# A nanobody against a bacterial adenine-specific DNA methyltransferase

The surface this nanobody covers combines the target's N-terminal loop with neighbouring helices, offering exposed backbone, hydrophobic patches and polar side chains. The target sequence comes from a bacterial site-specific DNA methyltransferase (adenine-specific). All structures and outcomes here are model predictions, untested by experiment.

Target: MKQQELTAKNLKSALWETLNEVRSGKMEPGQADSVASQAREILRTTNTQLRVAQQSKRPVAVDVINFAEK

Starting nanobody: QVQLQESGGGLVAAGGSLRLSCAASGNTSSLDIMGWYRQAPGKERELVASILYIGLTNYADSVKGRFTISRDNAKNTVYLAMASLKPEDTAVYYCAAGKFGGNLAGVRTPSGYDYWGQGTQVTVSS

The predicted pose of the binder on its target:
């Protein structure tokens, strides 16, 4: 598995791999639900941080930029 | 309530390798991030590596390419494979775990982790 850093690209790859593992029977559905829940939390929190930065006219946090662009 | 137990520390020559393990026991359903911190004498505790339940990782710049973090979600165990060890890697290594909650900055601060192990000494001789 080449899921190294926490980035949007790697998150998509990890979700794709999870989907394939569930379909092939290599992953229990409950484990896949936990993966999906964690991905959802990351995306929701990142989106909230973007909205706050936009509305307050402040720079987007570096961690959010790195997540989105790398 | 969660207990973390580190193992695998010790004395190793520079250039050598060690593998740390940390097993979590207790009410482990909330452990969506696990990782390793280290503290050398006179320094602040710093992130070495962390890994999310989904398998994505964060590394300190000083260990990238030399250390590899992994986890076995079924065993609630996190591992740190350390290679090309240097004297400056000498420290007490702490296992940490907790609820991540999606805050990207939280992986890099000790306050982002709810549970801590007792620590295991890693000493790298020149």
């Amino acid at each position: 598995m080449k899921q190294q850093e926490l980035t949007a690209k790697n998150l998509k790859s990890a979700l794709w791999e999870t989907l394939n593992e569930v379909r092939s029977g290599k992953m229990e559905p409950g484990q896949a639900d936990s993966v999906a829940s964690q991905a959802r939390e990351i995306l929701r929190t990142t989106n909230t941080q973007l909205r706050v930065a936009q509305q307050s006219k402040r720079p987007v946090a570096v961690d959010v930029i790195n997540f989105a662009e790398k | 309530q969660v207990q973390l137990q580190e193992s695998g520390g010790g004395l190793v020559a520079a250039g050598g390798s060690l593998r740390l393990s940390c097993a979590a026991s207790g009410n482990t359903s909330s452990l969506d991030i696990m990782g390793w911190y280290r503290q050398a004498p006179g320094k602040e505790r710093e992130l070495v590596a962390s890994i999310l339940y989904i398998g994505l990782t964060n590394y300190a710049d000083s260990v990238k390419g030399r250390f590899t973090i992994s986890r076995d979600n079924a065993k609630n165990t996190v591992y740190l494979a350390m290679a090309s060890l240097k004297p400056e890697d000498t420290a007490v290594y702490y296992c940490a775990a907790g609820k991540f909650g999606g805050n990207l900055a939280g992986v890099r601060t000790p306050s982002g982790y709810d549970y801590w192990g007792q620590g295991t000494q890693v000493t790298v001789s020149s």

Numbering is sequential along each chain, not by an antibody scheme, and every mutation is in the binder. Initially, CDR2 runs alongside target Gln4 and Leu6 and reaches the helices at Ala14 and Val35, while Leu104 of CDR3 sits against target Leu6, Val64 and Phe67. This design is the first running best.

## Round 1: p.Tyr53His

In the p.Tyr53His variant, predicted binding is weaker than in the running best, so tyrosine stays. In CDR2, Tyr53 rests on target Ser34 and Val35, with a backbone hydrogen bond to Gln38. Histidine yields no reliable placement, perhaps because its smaller, more polar ring covers that surface poorly.

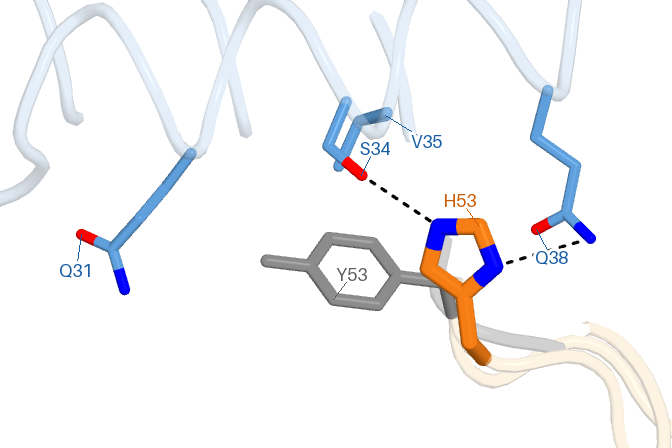
The p.Tyr53His site with target Gln31, Ser34, Val35 and Gln38, showing the old side chain in gray, the new in orange and target residues in blue. Dashes in these pictures mark polar contacts in a single prediction; some don't hold up in repeat predictions, and the text doesn't count them.

## Round 2: p.Asp32Asn, p.Thr57Tyr, p.Gly102His and p.Asn103Ser

With these four mutations, predicted binding moves upward, giving a new running best. In CDR1, Asn32 removes a negative charge near target Glu41 and trades a backbone hydrogen bond to Gln38 for a hydrogen bond to Ser34. Tyr57 keeps threonine's backbone pairing with target Gln4 and Leu6 and lays its ring along Gln3, Gln4 and Glu5. In CDR3, Ser103 settles against target Thr45, while His102 remains peripheral. The pose also shifts, and no single mutation can take the credit.

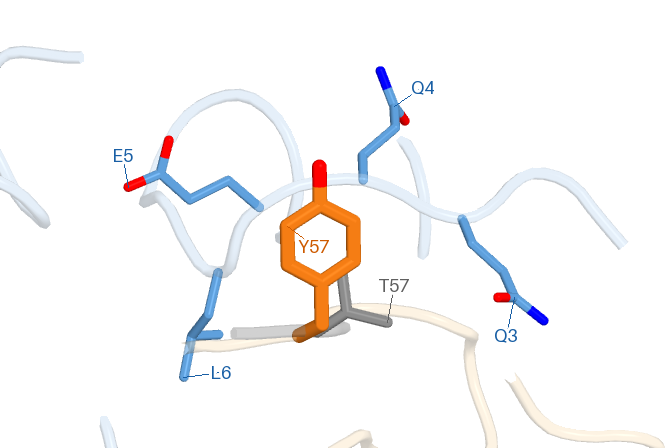
The p.Thr57Tyr site with target Gln3, Gln4, Glu5 and Leu6.

## Round 3: p.Tyr53Thr

Following p.Tyr53Thr, the complex shows severely impaired predicted binding, and the mutation is dropped. Tyr53 now lies against target Gln31 and Val35; with threonine, no dependable pose emerges. Both replacements are smaller than tyrosine, suggesting that its reach matters.

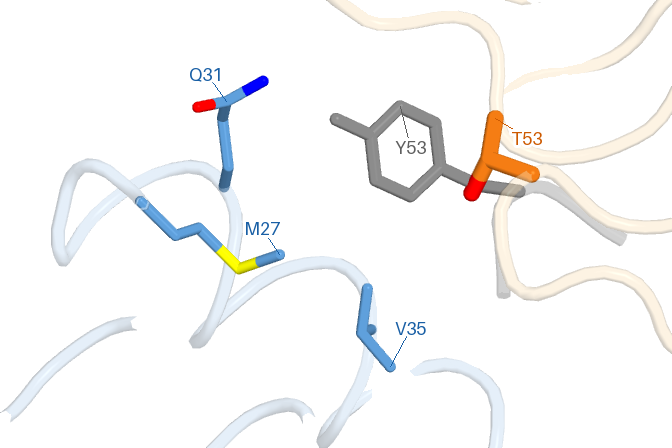
The p.Tyr53Thr site with target Met27, Gln31 and Val35.

## Round 4: p.Ser30Ile, p.Leu52Phe, p.Tyr57Thr and p.Thr109Ser

This variant is predicted to bind far more weakly than the running best and is set aside. Its placement is uncertain. Binder Ser30 and Thr109 make little or no contact beforehand, so likelier causes are crowding where Leu52 meets target Gln38, or removal of the Tyr57 ring from the target's N-terminal loop.

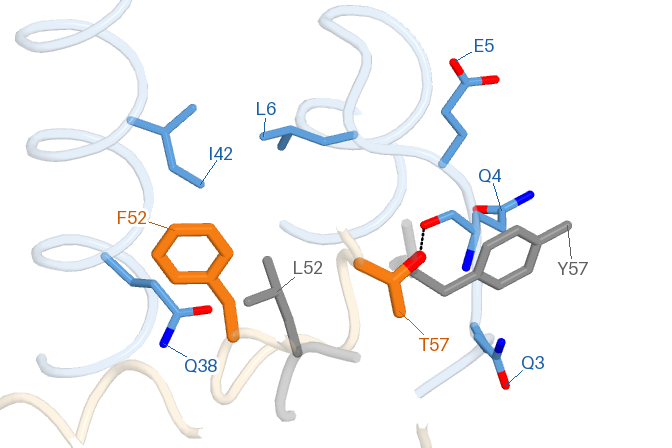
The p.Tyr57Thr and p.Leu52Phe sites with target Gln3 to Leu6, Gln38 and Ile42.

## Round 5: p.Gly55Gln

For p.Gly55Gln, predicted binding rises, and the variant becomes the running best. Glycine offers only a backbone hydrogen bond to target Gln4. Glutamine keeps it, lies against Met1 and Gln3, and hydrogen-bonds to Gln3. This long, polar side chain apparently outweighs the loss of binder Arg71's backbone hydrogen bond to that same residue.

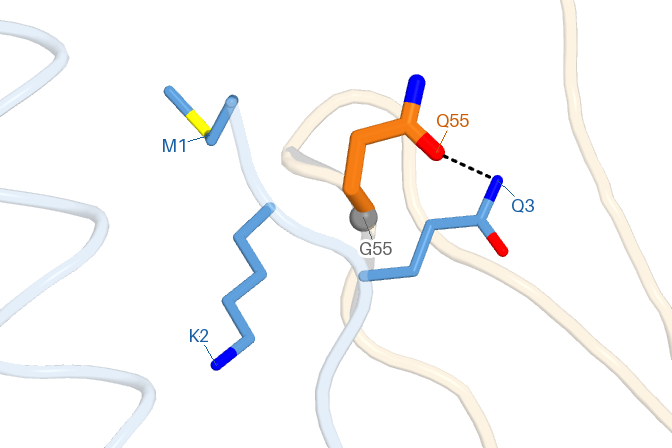
The p.Gly55Gln site with target Met1, Lys2 and Gln3.

## Round 6: p.Ile54Leu

Following p.Ile54Leu, modelled binding is essentially unchanged, and isoleucine is retained. Both isomers contact target Met1, Ala14 and Val35, with small rearrangements nearby. This greasy patch seems to accept either branching pattern.

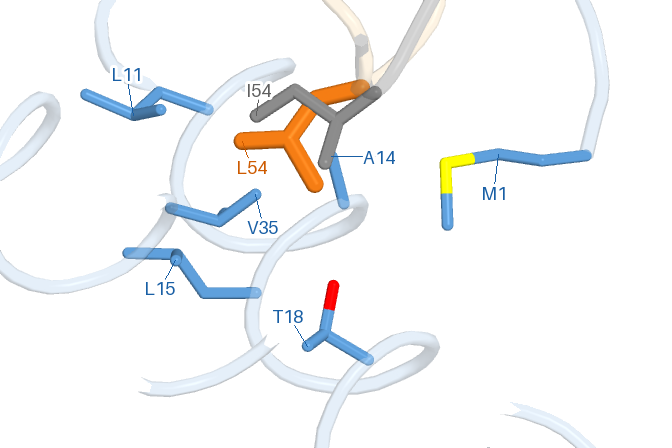
The p.Ile54Leu site with target Met1, Leu11, Ala14, Leu15, Thr18 and Val35.

## Round 7: p.Ser30Asp and p.Asn58Ile

In this variant, predicted binding is stronger than in the running best, and both mutations carry forward. Asp30 rests on target Ser34, replacing serine's backbone hydrogen bond to Gln31. Where Asn58 has no lasting contact, isoleucine reaches target Leu6. That hydrophobic pairing is an attractive explanation, though neither mutation is tried alone.

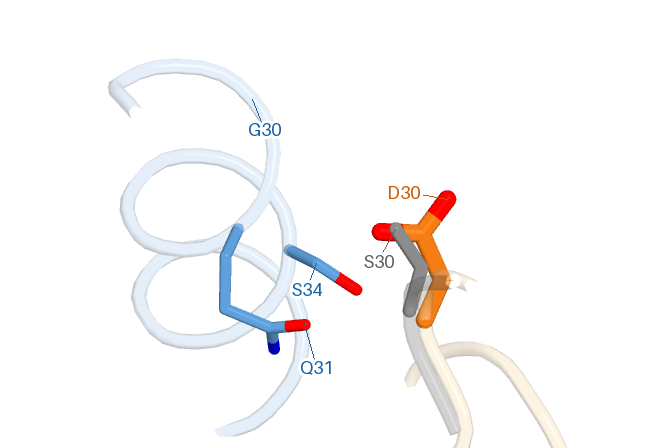
The p.Ser30Asp site with target Gly30, Gln31 and Ser34.

## Round 8: p.Gly106Leu

With p.Gly106Leu, predicted binding moves downward, so glycine stays. Neither residue at this CDR3 position steadily touches the target. Elsewhere, binder Arg108 gains a salt bridge to target Asp63, Phe100 meets Ser34, and Leu52 leaves Gln38. These contacts do not clearly explain the decline; the loop may need glycine's flexibility.

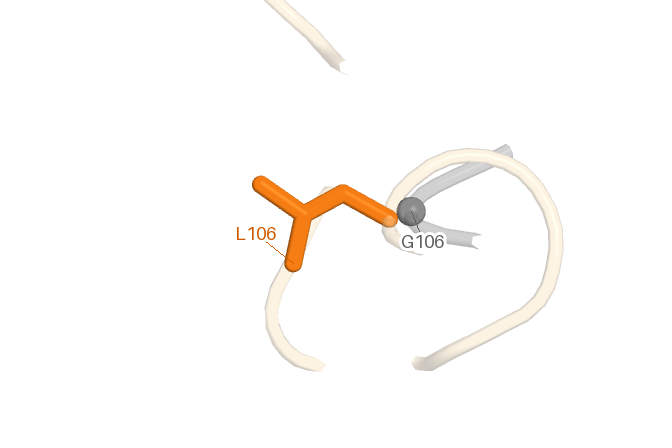
The p.Gly106Leu site, with no target residue close enough to draw.

## Round 9: p.Leu56Tyr

Following p.Leu56Tyr, the complex shows greatly impaired predicted binding, and leucine is kept. Leu56 nestles among target Gln4, Leu6, Asn10, Leu11 and Ala14, where loop meets helix. Tyrosine gives no trustworthy pose, plausibly because its ring is too large for this niche.

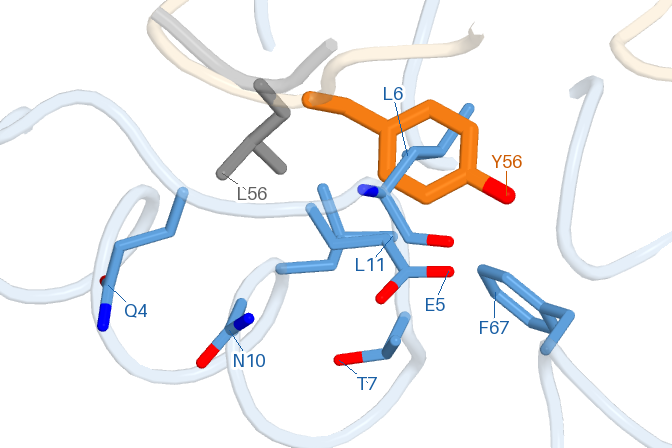
The p.Leu56Tyr variant laid onto the earlier design's pose, with target residues including Leu6, Asn10 and Leu11.

## Round 10: p.Gln55Phe, p.Gly101Asn, p.Ser103His and p.Leu104Thr

This variant's predicted binding is far weaker than the running best's, and it is discarded. No convincing pose remains. Phenylalanine cannot reproduce Gln55's side-chain hydrogen bond to target Gln3, and threonine is short and polar for Leu104's site against Leu6, Val64 and Phe67. Added bulk at binder positions 101 and 103, along the Gln38–Thr45 helix face, could also contribute.

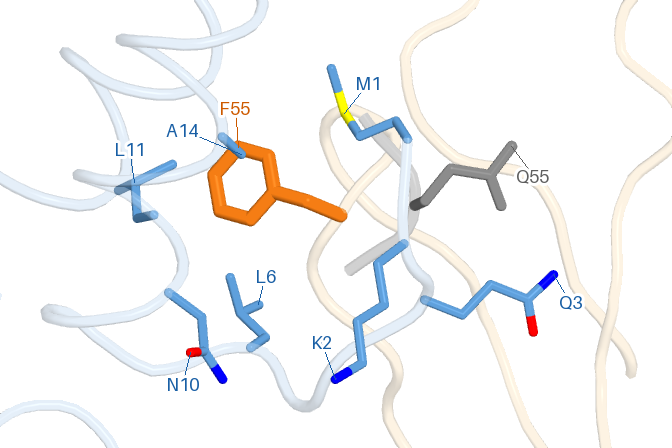
The p.Gln55Phe site, with the variant laid onto the earlier design's pose, beside target residues including Met1, Lys2 and Gln3.

## Round 11: p.Leu52Ile and p.Gly101Pro

For this pair, predicted binding drops sharply, and neither is kept. Leu52 spans target Leu6 and Gln38, whereas isoleucine only grazes Leu6. Proline loses glycine's faint contact with the helix and may constrain CDR3. Either could be responsible, and a new backbone hydrogen bond between binder His102 and target Thr45 does not compensate.

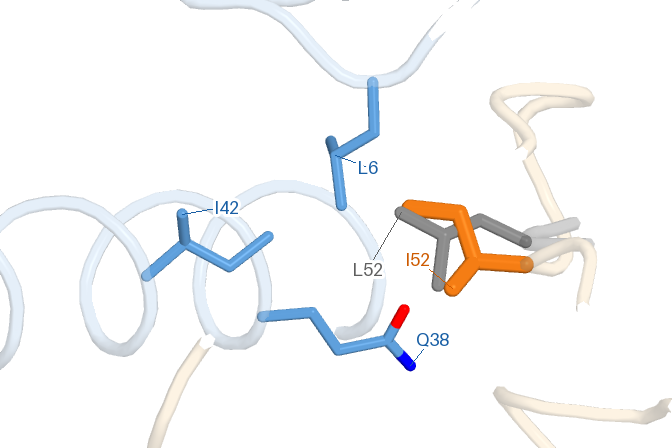
The p.Leu52Ile site with target Leu6, Gln38 and Ile42.

## Round 12: p.Asp30Asn and p.Tyr57His

Following these mutations, modelled binding is impaired, so the running best stands. Asn30 still touches target Ser34, and His57 keeps tyrosine's partners along the N-terminal loop. However, binder Gln55 loses its hydrogen bond to target Gln3. The smaller ring may support that arrangement less well, though the lost charge at binder position 30 could also matter.

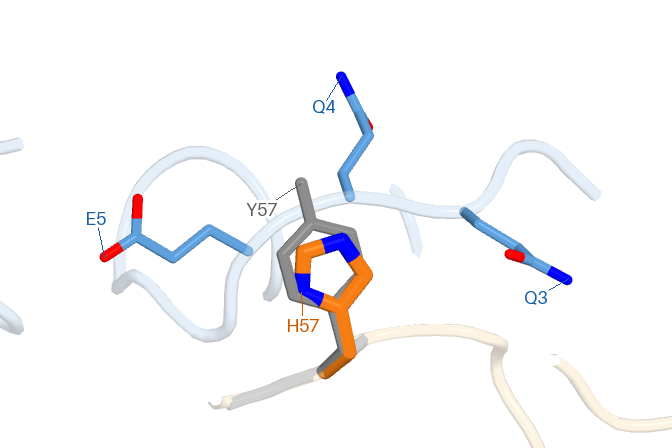
The p.Tyr57His site with target Gln3, Gln4 and Glu5.

## Round 13: p.Ile54Asn and p.Leu56Met

In this variant, predicted binding is much weaker than in the running best, and both are dropped. The binder cannot be placed reliably. Asparagine brings a polar amide to the patch formed by target Met1, Ala14 and Val35, while flexible methionine may fit the Leu6–Leu11 niche less snugly than leucine. Their effects cannot be separated.

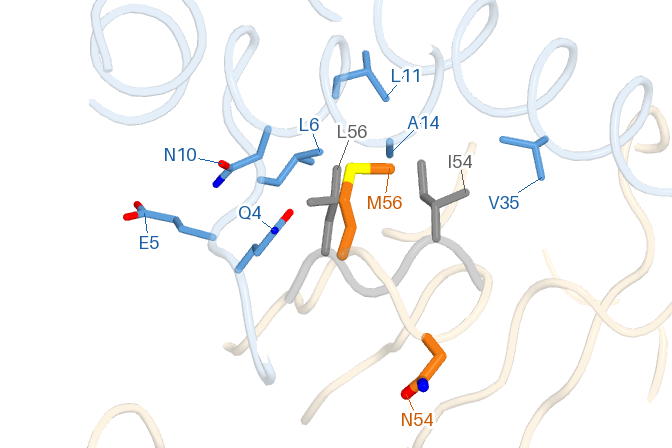
The p.Leu56Met and p.Ile54Asn sites with target residues including Leu6, Leu11, Ala14 and Val35.

## Round 14: p.Tyr57Asn

With p.Tyr57Asn, predicted binding falls steeply, and tyrosine stays. Backbone pairing with target Gln4 and Leu6 survives, but packing along Gln3 to Glu5 disappears. Binder Ile54 also loses target Met1, and Gln55 its hydrogen bond to Gln3. This single mutation suggests that the ring helps hold the target's N-terminus against CDR2.

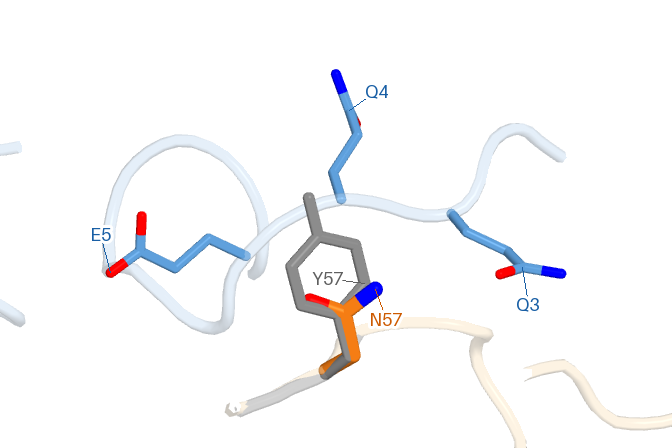
The p.Tyr57Asn site with target Gln3, Gln4 and Glu5.

## Round 15: p.Gly101Val

Following p.Gly101Val, the complex shows improved predicted binding and becomes the running best. Glycine merely brushes the helix; valine makes a backbone hydrogen bond to target Gln38, and neighbouring Phe100 settles onto Ser37, Gln38 and Glu41, although binder Leu52 leaves Gln38. Valine probably helps by shaping CDR3, since the new hydrogen bond involves backbone.

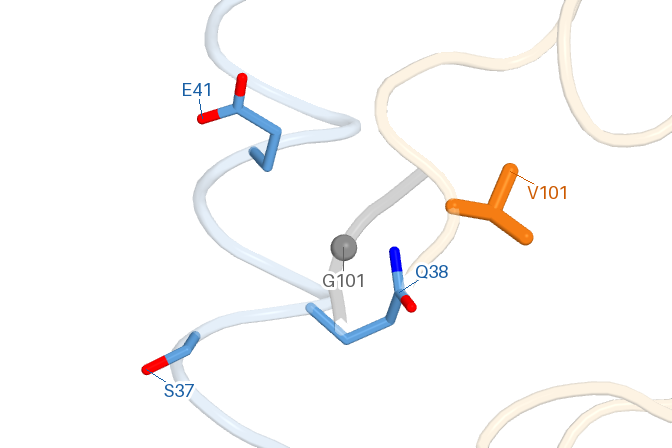
The p.Gly101Val site with target Ser37, Gln38 and Glu41.

## Round 16: p.Ile54Lys, p.Tyr57Arg, p.Ile58Tyr and p.Phe100Tyr

This variant is expected to bind far more weakly than the running best and is not kept. Lys54 largely withdraws from isoleucine's hydrophobic patch, an unwelcoming place for a charge. Arg57 hydrogen-bonds to the backbone of target Gln3 but gives up packing on Gln4 and Glu5. Tyr58 still meets target Leu6, and Tyr100 adds a hydrogen bond to Glu41, so the first two mutations are the likelier culprits.

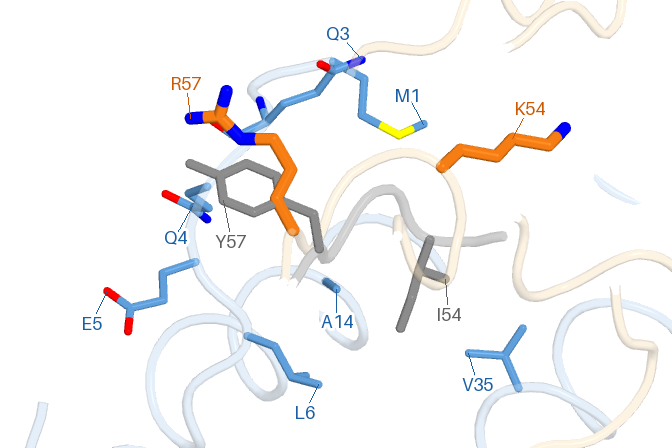
The p.Tyr57Arg and p.Ile54Lys sites with target Met1, Gln3 to Leu6, Ala14 and Val35.

## Round 17: p.Thr109Arg

For p.Thr109Arg, predicted binding moves in neither direction appreciably, and threonine is retained. Neither side chain at this CDR3 position holds a target contact. Binder Asn32 gains a hydrogen bond to target Gln31, without evident benefit.

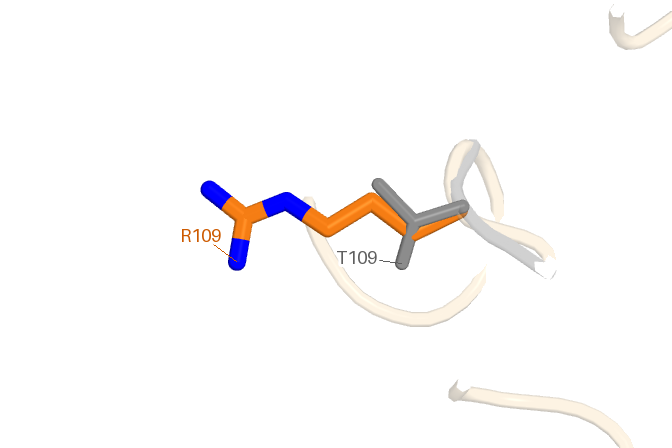
The p.Thr109Arg site, with no target residue near enough to draw.

## The final design

The overall best comes from round 15 and carries p.Ser30Asp, p.Asp32Asn, p.Gly55Gln, p.Thr57Tyr, p.Asn58Ile, p.Gly101Val, p.Gly102His and p.Asn103Ser. It is predicted to bind far better than the starting nanobody, with a confidently modelled interface.

Final nanobody: QVQLQESGGGLVAAGGSLRLSCAASGNTSDLNIMGWYRQAPGKERELVASILYIQLYIYADSVKGRFTISRDNAKNTVYLAMASLKPEDTAVYYCAAGKFVHSLAGVRTPSGYDYWGQGTQVTVSS

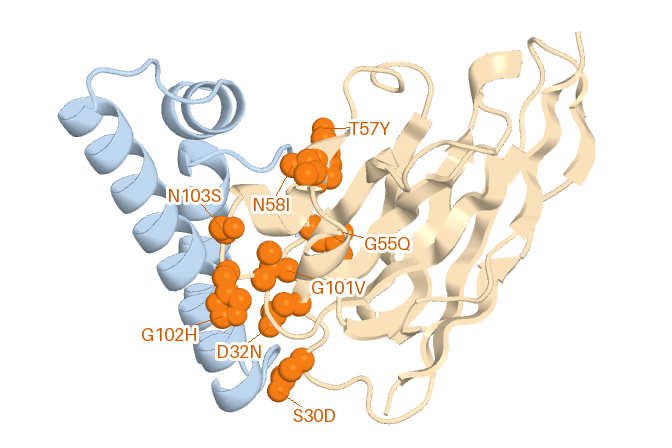
The whole final complex, with the target pale blue, the binder pale orange and side chains that differ from the start as orange spheres.

## What this target wants

The predictions favor a CDR2 that pairs backbones with target Gln4 and Leu6, reinforced by a long hydrogen-bonding side chain at binder position 55 and tyrosine at 57. They favor aliphatic residues alongside: isoleucine or leucine at 54 for the Ala14–Val35 patch, and Leu52, Leu56 and Ile58 around target Leu6. Binder Tyr53 supplies a large ring against target Gln31.

In CDR3, the preferred design places Phe100 and Val101 along target Gln38, His102 in a hydrogen bond with Glu41, and hydrophobic Leu104 against Leu6, Ile42, Val64 and Phe67. In CDR1, neutral Asn32 avoids a like charge near target Glu41. Of these, only Val101 is supported by a single mutation.

The predictions argue against smaller residues at binder positions 53 and 57, an aromatic ring at 56, and leucine in place of Gly106. Polar or charged residues at 54 also look unfavorable, though they appear only alongside other mutations.